The target is a DUF1508 domain-containing protein from Pseudomonadota.

Target sequence: MINGTAQEFSGLFNLPGEGFVAQLRNSTGTVLYDKQGLQFLILQRKESGLETRAAEEALARINTLSVTLAVQPV

Starting minibinder sequence: SDPSDAELDAMSIAQLEALLKAKAKKYVASQNKDARFLDRVLKRQVAGATGPDDQKNMKRVFRITRINNKMLKTLLRIALKLMAKKKAAQ

Predicted structure:
Amino acid sequence: MINGTAQEFSGLFNLPGEGFVAQLRNSTGTVLYDKQGLQFLILQRKESGLETRAAEEALARINTLSVTLAVQPV
Amino acid sequence: SDPSDAELDAMSIAQLEALLKAKAKKYVASQNKDARFLDRVLKRQVAGATGPDDQKNMKRVFRITRINNKMLKTLLRIALKLMAKKKAAQ
């Protein structure tokens, strides 16, 4: 079972080689999630009846940035 | 140790549930091990700290992130197979 404590979307980082990752914070500290990690987190929290707002916000932000980059290639 | 799609497809619902639970437990343990370190290092990055220790710690952040994201990809694969198998058994 994924950690059931409240989560806060507190940052977004572009890590070289890893792409965009979202910082989610809880009482135990920070976890960095990429897009697929957020998808898994959302699935597991919904199954457990927990809030998904922070994870969904983070995923939406990453999706928006991915679309923006695809429209403006180098 | 990463299970293949064929291995997952051969598992029962009960086996997939047990596998997901076991691997999720390992992921949570890994997450908890590094959570305070990640919090401290990223706080310094936001503040603009760029000394040699900060650079070394950011390399470790990259490695931790890569390892944990690989674990999450496996967890997602298992969860999706489980969902599909439960739907087919309805």
């Amino acid at each position: 079972m994924i950690n059931g404590t409240a989560q806060e979307f507190s940052g977004l980082f572009n890590l070289p080689g890893e792409g965009f990752v979202a910082q989610l914070r809880n009482s135990t500290g920070t976890v960095l999630y990429d897009k697929q990690g957020l998808q898994f987190l959302i699935l597991q929290r919904k199954e457990s009846g927990l809030e998904t707002r922070a994870a969904e916000e983070a995923l939406a932000r990453i999706n928006t940035l991915s679309v923006t980059l695809a429209v403006q290639p180098v | 140790s990463d299970p293949s799609d064929a291995e997952l497809d051969a598992m029962s619902i009960a086996q997939l549930e047990a596998l997901l639970k076991a691997k999720a437990k390992k992921y949570v343990a890994s997450q908890n091990k590094d959570a305070r370190f990640l919090d401290r290092v990223l706080k310094r990055q936001v503040a603009g700290a760029t000394g040699p220790d900060d650079q070394k710690n950011m390399k470790r952040v990259f490695r931790i992130t890569r390892i944990n994201n690989k674990m999450l990809k496996t967890l997602l694969r298992i969860a999706l197979k489980l969902m599909a198998k439960k739907k087919a058994a309805q």

Every structure and every effect on binding described here comes from computation, and none has been measured.

## Variant 1: R66E

We begin on the binder's third helix with R66E, replacing an arginine that lies against target E18. The change is predicted to be very damaging, and the model can no longer place the binder reliably. The likely reason is charge: a positive side chain beside a glutamate has become a negative one that would repel it.

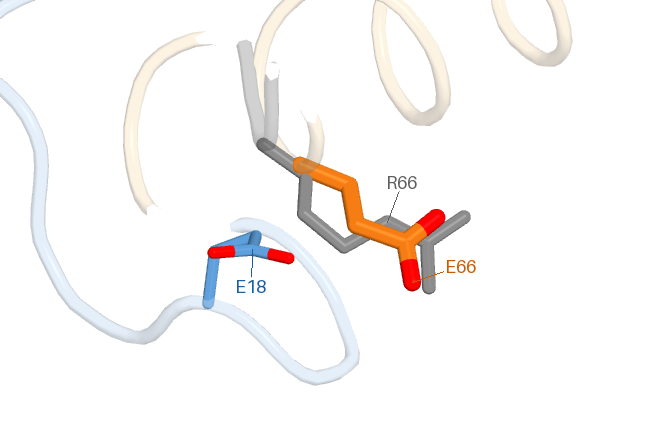
R66E beside target E18, with the old side chain in gray, the new one in orange and target residues in blue. These views use one predicted model apiece and draw its polar contacts as dashes; a bond that most other predictions lack is treated as absent in the text.

## Variant 2: N69H

One turn along, binder N69 rests against target D34, and N69H gives it an imidazole ring. This variant is predicted to bind worse. No dependable structure emerges, so we can only infer that the ring fits less comfortably than the small amide.

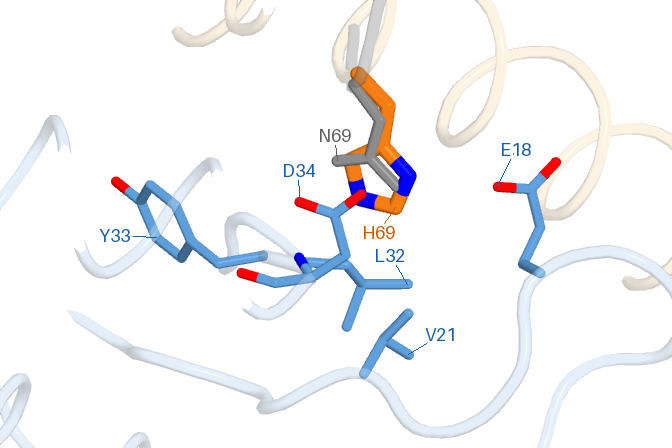
N69H with target E18, V21, L32, Y33 and D34.

## Variant 3: N69Y

N69Y puts tyrosine in place of that same asparagine next to target D34. By the model, the design is far less likely to bind, and its position on the target becomes uncertain. Tyrosine is bulkier than histidine, which suggests that room here is limited.

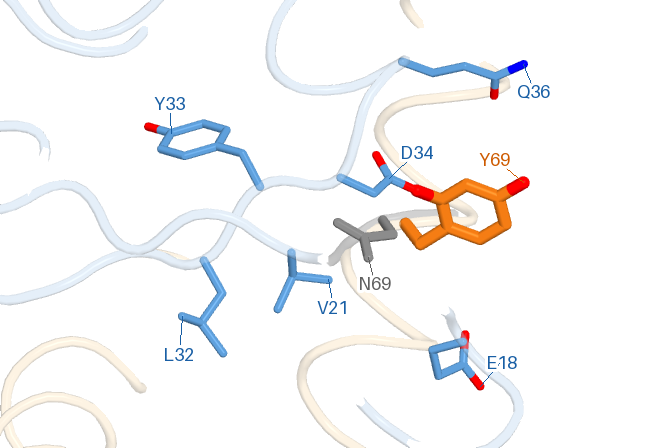
N69Y among target E18, V21, L32, Y33, D34 and Q36.

## Variant 4: D39N

Over on helix 2, binder D39 forms a salt bridge with target R25 and a hydrogen bond with target T30. D39N keeps the shape and removes the charge. It is predicted to destabilize the complex severely, leaving no convincing bound arrangement. Since asparagine can still form hydrogen bonds, the missing charge is the likeliest cause. The starting design remains our parent sequence, the one each variant is built on and compared with.

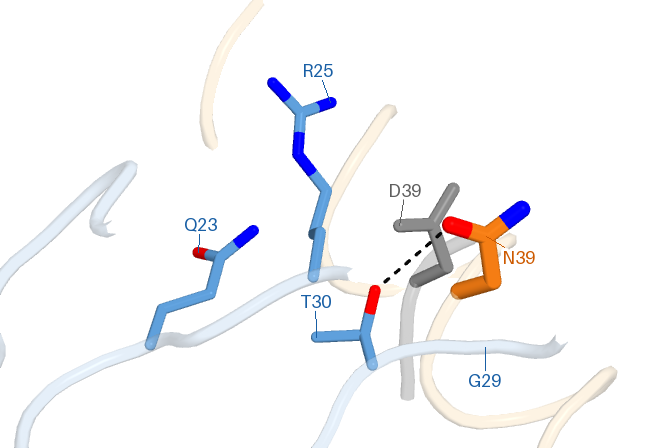
D39N facing target Q23, R25, G29 and T30.

## Variant 5: N32E

Earlier in helix 2, N32E lengthens a side chain that only grazes target loop residues N3 and T28, and makes it acidic. The change is predicted to be beneficial, and it enters the parent sequence. The glutamate brushes the same residues just as lightly, so the contacts do not explain the gain.

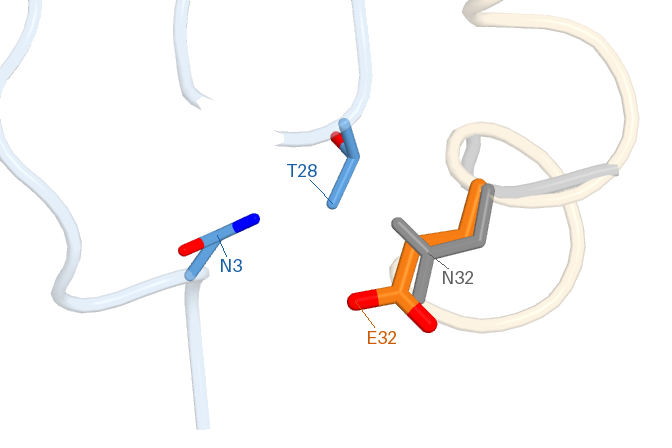
N32E near target N3 and T28.

## Variant 6: A24Y

Binder A24, also on helix 2, scarcely reaches target M1. With A24Y, the design is predicted to bind much better, and we carry the change forward. The tyrosine lies against F40 and Q44 on the target's helix, and its broad ring probably covers surface that a methyl group leaves exposed. Other contacts adjust too: binder N69 gains a hydrogen bond to the backbone of target L32, while binder V46 loses touch with target F13.

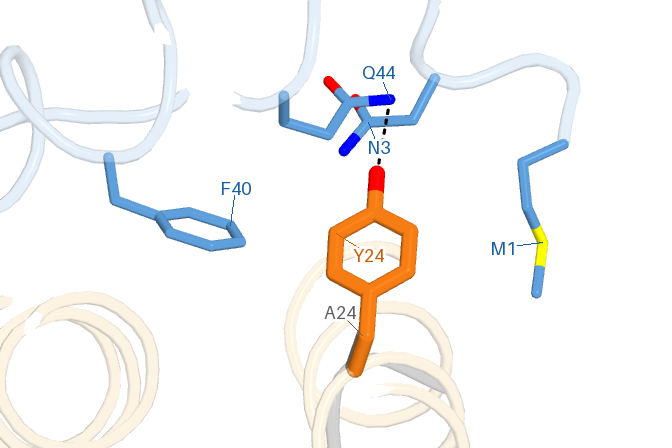
A24Y with target M1, N3, F40 and Q44.

## Variant 7: A35N

Now consider A35N. This helix 2 alanine sits against target G29, and its backbone hydrogen bonds to the backbone of target T30. The change is predicted to be deleterious, so alanine stays. Yet asparagine keeps both contacts and adds a hydrogen bond to target T28. Where two backbones approach so closely, that bond may not repay the cost of fitting a larger polar group and stripping away its water.

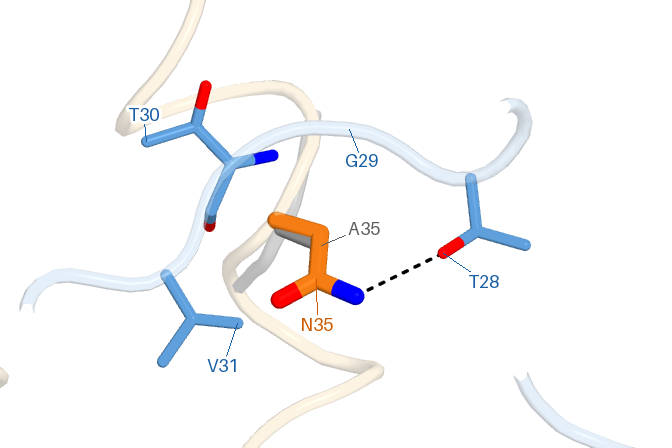
A35N alongside target T28, G29, T30 and V31.

## Variant 8: T65I

On helix 3, binder T65 touches two target strand leucines, L15 and L32. T65I makes it larger and fully hydrophobic. The variant is predicted to bind far worse, and the model finds no trustworthy placement for it. Perhaps isoleucine crowds the site, or the hydroxyl matters in a way the contacts do not show.

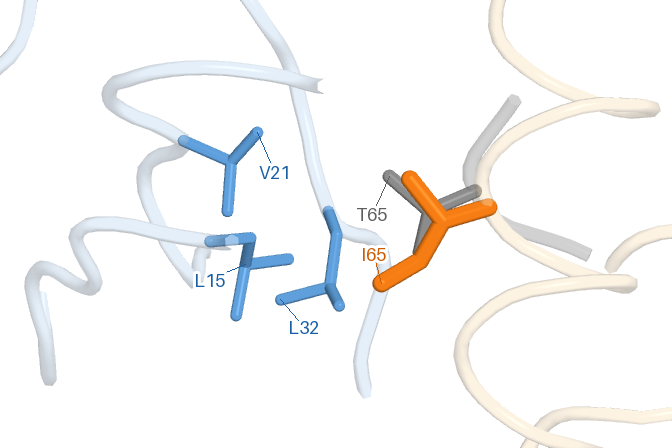
T65I with target L15, V21 and L32.

## Variant 9: R36L

R36L removes a positive charge from helix 2, where the arginine makes only glancing contact with target T28. The predicted effect is neutral, and the parent sequence keeps arginine. Leucine is just as loosely engaged, although binder D39 picks up contact with target G29. This position seems too peripheral for either side chain to contribute much.

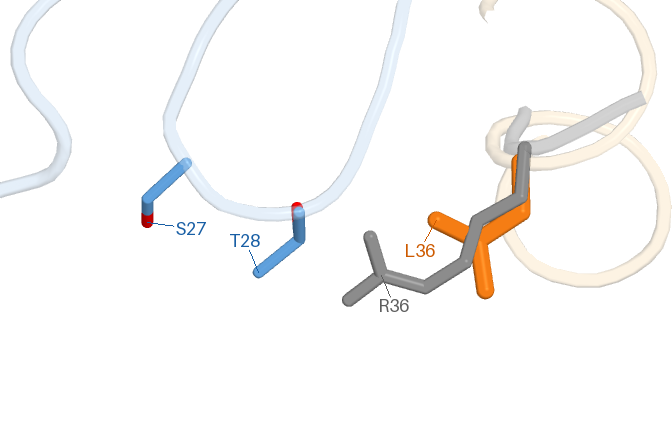
R36L near target S27 and T28.

## Variant 10: N69Q

In the current parent sequence, binder N69 hydrogen bonds to the backbone of target L32 and D34 and nestles against target Y33 and D34. N69Q extends its amide by one methylene. That is predicted to be highly damaging, with no well-defined complex remaining. The functional group is the same, so reach is the probable issue: a backbone partner has little freedom to move to meet a displaced amide.

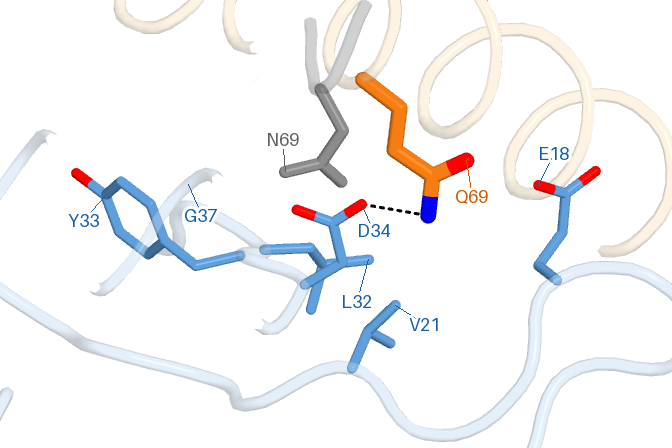
N69Q amid target E18, V21, L32, Y33, D34 and G37.

## Variant 11: N69R

N69R exchanges that asparagine, with its bonds to the target backbone, for a long, positive side chain near target D34. The complex is predicted to be strongly destabilized. Arginine does form salt bridges with target E18 and D34, plus a hydrogen bond to the E18 backbone. But the original backbone bonds disappear, and binder D39, L42 and T65 all lose some packing. Complementary charge apparently cannot replace the close fit of asparagine, which stays.

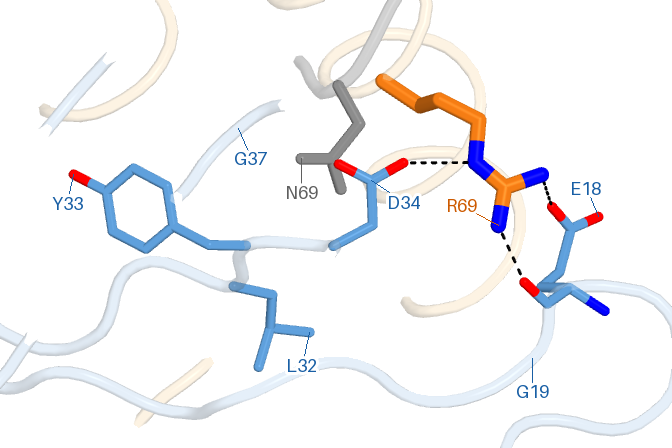
N69R with target E18, G19, L32, Y33, D34 and G37.

## Variant 12: N68H

Next door on helix 3, N68H changes an asparagine with no consistent partner on the target. It is predicted to be tolerated, with no real gain, and is not carried forward. Histidine finds no regular partner either, which probably explains why the same substitution matters at binder position 69 and makes little difference here.

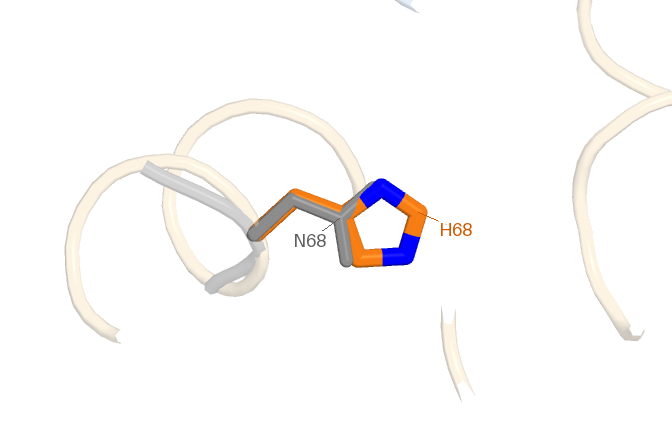
N68H, with no target residue close enough to draw.

## Variant 13: P52A

P52A replaces a proline early in helix 3 that makes no lasting contact with the target. By the model, this variant is about as likely to bind as the parent sequence, which keeps its proline. Alanine also stays clear of the interface, though binder R36 settles against target T28. The proline's rigidity appears to matter little to the modelled complex.

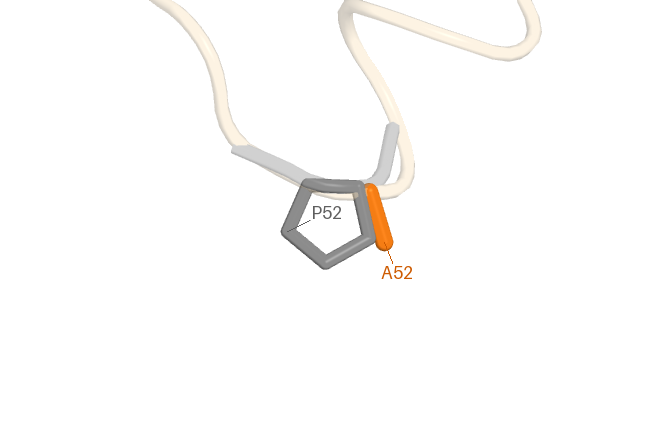
P52A, with no target residue within drawing range.

## Variant 14: L42H

Back on helix 2, binder L42 lies across target strand residues F13, Q23 and L32. L42H puts a polar ring there. The design becomes much less likely to bind, by the model, and has no clear docking position. A largely hydrophobic patch presumably suits leucine, whereas histidine would bury nitrogens that need hydrogen bond partners.

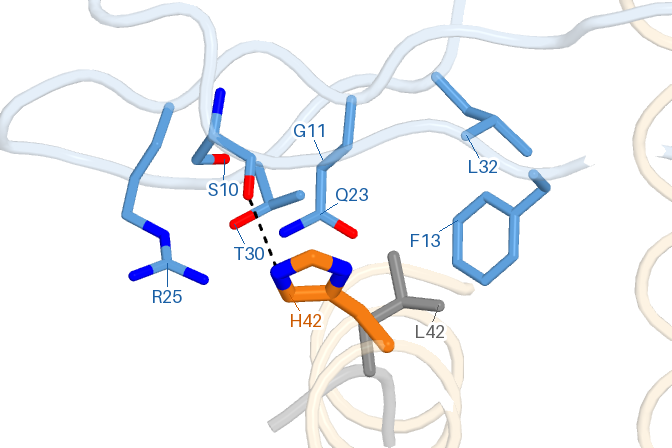
L42H with target residues including F13, Q23, R25, T30 and L32.

## Variant 15: L75W

Binder L75, on helix 3, leans on target F40, and L75W enlarges it to tryptophan. The change is predicted to be strongly deleterious, so leucine is retained. The tryptophan meets target M1 and Q44 instead, and the whole binder shifts, with its Y24 leaving target F40 and Q44. The indole seems too large for this spot and may compete with the tyrosine for the same surface.

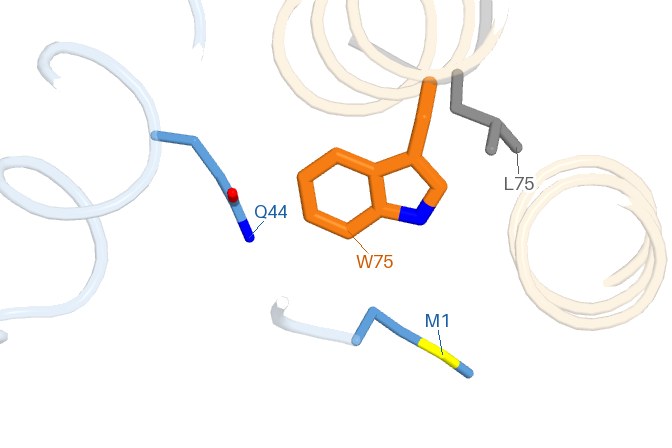
L75W near target M1 and Q44, with the old binder laid onto the new pose.

## Variant 16: L72G

One turn back, binder L72 contacts target Y33, G37 and F40. L72G removes its side chain altogether. This is predicted to be advantageous, and it joins the parent sequence. Glycine itself only skims target Q36 and F40, but binder Y27 now reaches F40, and binder V46 regains target F13. Some contacts go, including the bond from binder N69 to the backbone of target L32. Removing bulk may let the helices settle differently, enough to outweigh glycine's usual cost to a helix.

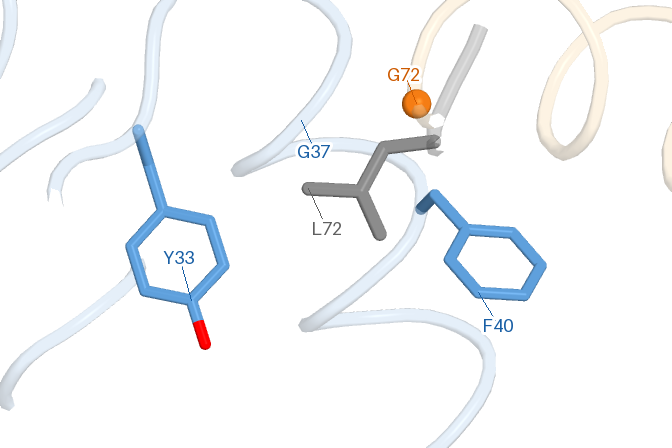
L72G opposite target Y33, G37 and F40.

## Variant 17: E32I

In this parent sequence, E32 on helix 2 touches target I2 and hydrogen bonds to its backbone. E32I substitutes a branched hydrocarbon. The change is predicted to be neutral, and glutamate stays. Isoleucine holds no persistent contact with the target, while binder N68 gains a hydrogen bond to the backbone of target L32. That may compensate, or the glutamate's contacts may simply be worth little.

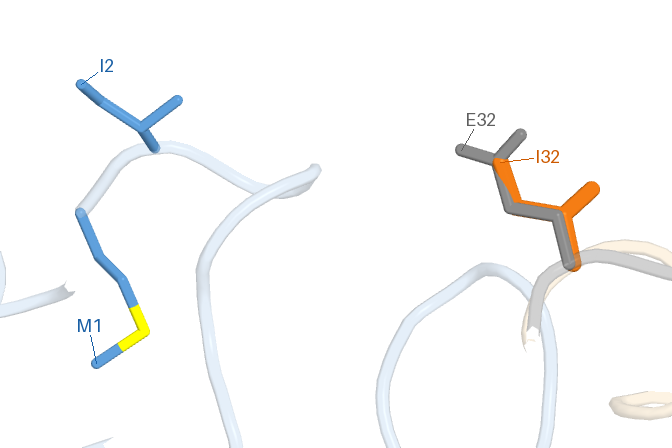
E32I near target M1 and I2.

## Variant 18: E32T

E32T replaces the same glutamate, bonded to the backbone of target I2, with a short polar residue. This variant is predicted to bind about as well as the parent sequence and is not adopted. Threonine makes only faint contact with I2. Together with isoleucine, it suggests that neither the charge nor the hydrogen bond is needed in this background, leaving the earlier gain from N32E unexplained.

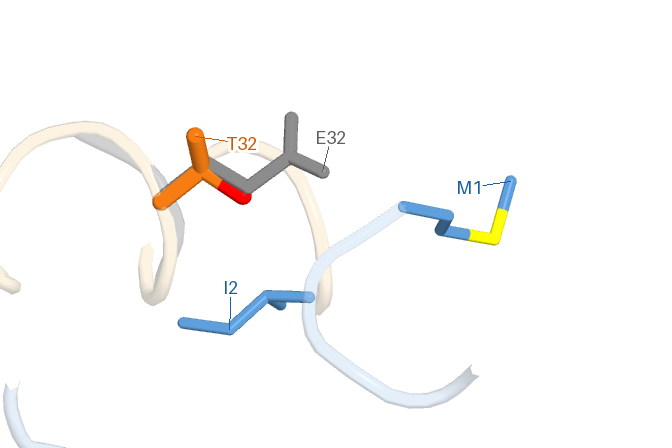
E32T beside target M1 and I2.

## What the predictions favor

The best design overall is N32E+A24Y+L72G, which is predicted to bind far better than the start, with a confidently modelled interface.

Its sequence is: SDPSDAELDAMSIAQLEALLKAKYKKYVASQEKDARFLDRVLKRQVAGATGPDDQKNMKRVFRITRINNKMGKTLLRIALKLMAKKKAAQ

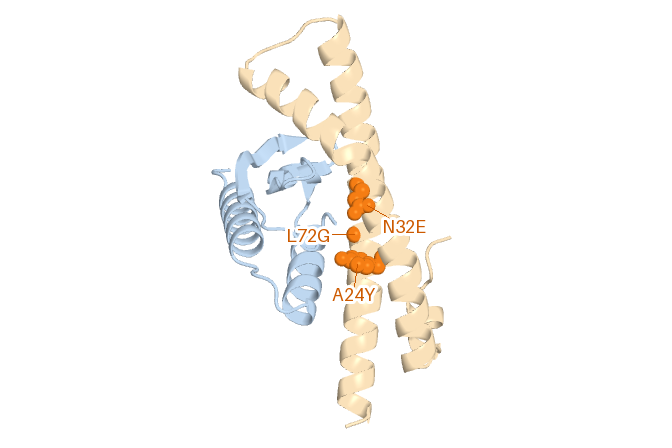
The whole final complex, with the target in pale blue, the binder in pale orange and the changes N32E+A24Y+L72G as orange spheres.

So what does this target want? On its helix, the predictions favor hydrophobic and aromatic cover around F40, supplied by binder L20, Y24, Y27, L75, L76 and A79. Placement matters as much as bulk: tyrosine is preferred over alanine at 24, but leucine over tryptophan at 75 and glycine over leucine at 72. On the target's strands, they favor a nonpolar residue, binder L42, against F13 and L32, and a modest one, binder T65, against L15.

Among polar contacts, the predictions favor a negative charge at binder 39 facing target R25, arginine at binder 66 beside target E18, and a compact asparagine at binder 69 near target D34. Alanine suits binder 35, where the two backbones meet. Binder positions 36, 52 and 68 look permissive, as does 32 in the final design.

What the predictions discourage in the binder is neutralizing 39, reversing the charge at 66, putting a polar ring at 42, or enlarging 35, 65, 69 or 75, even when the larger side chain offers a new hydrogen bond or salt bridge.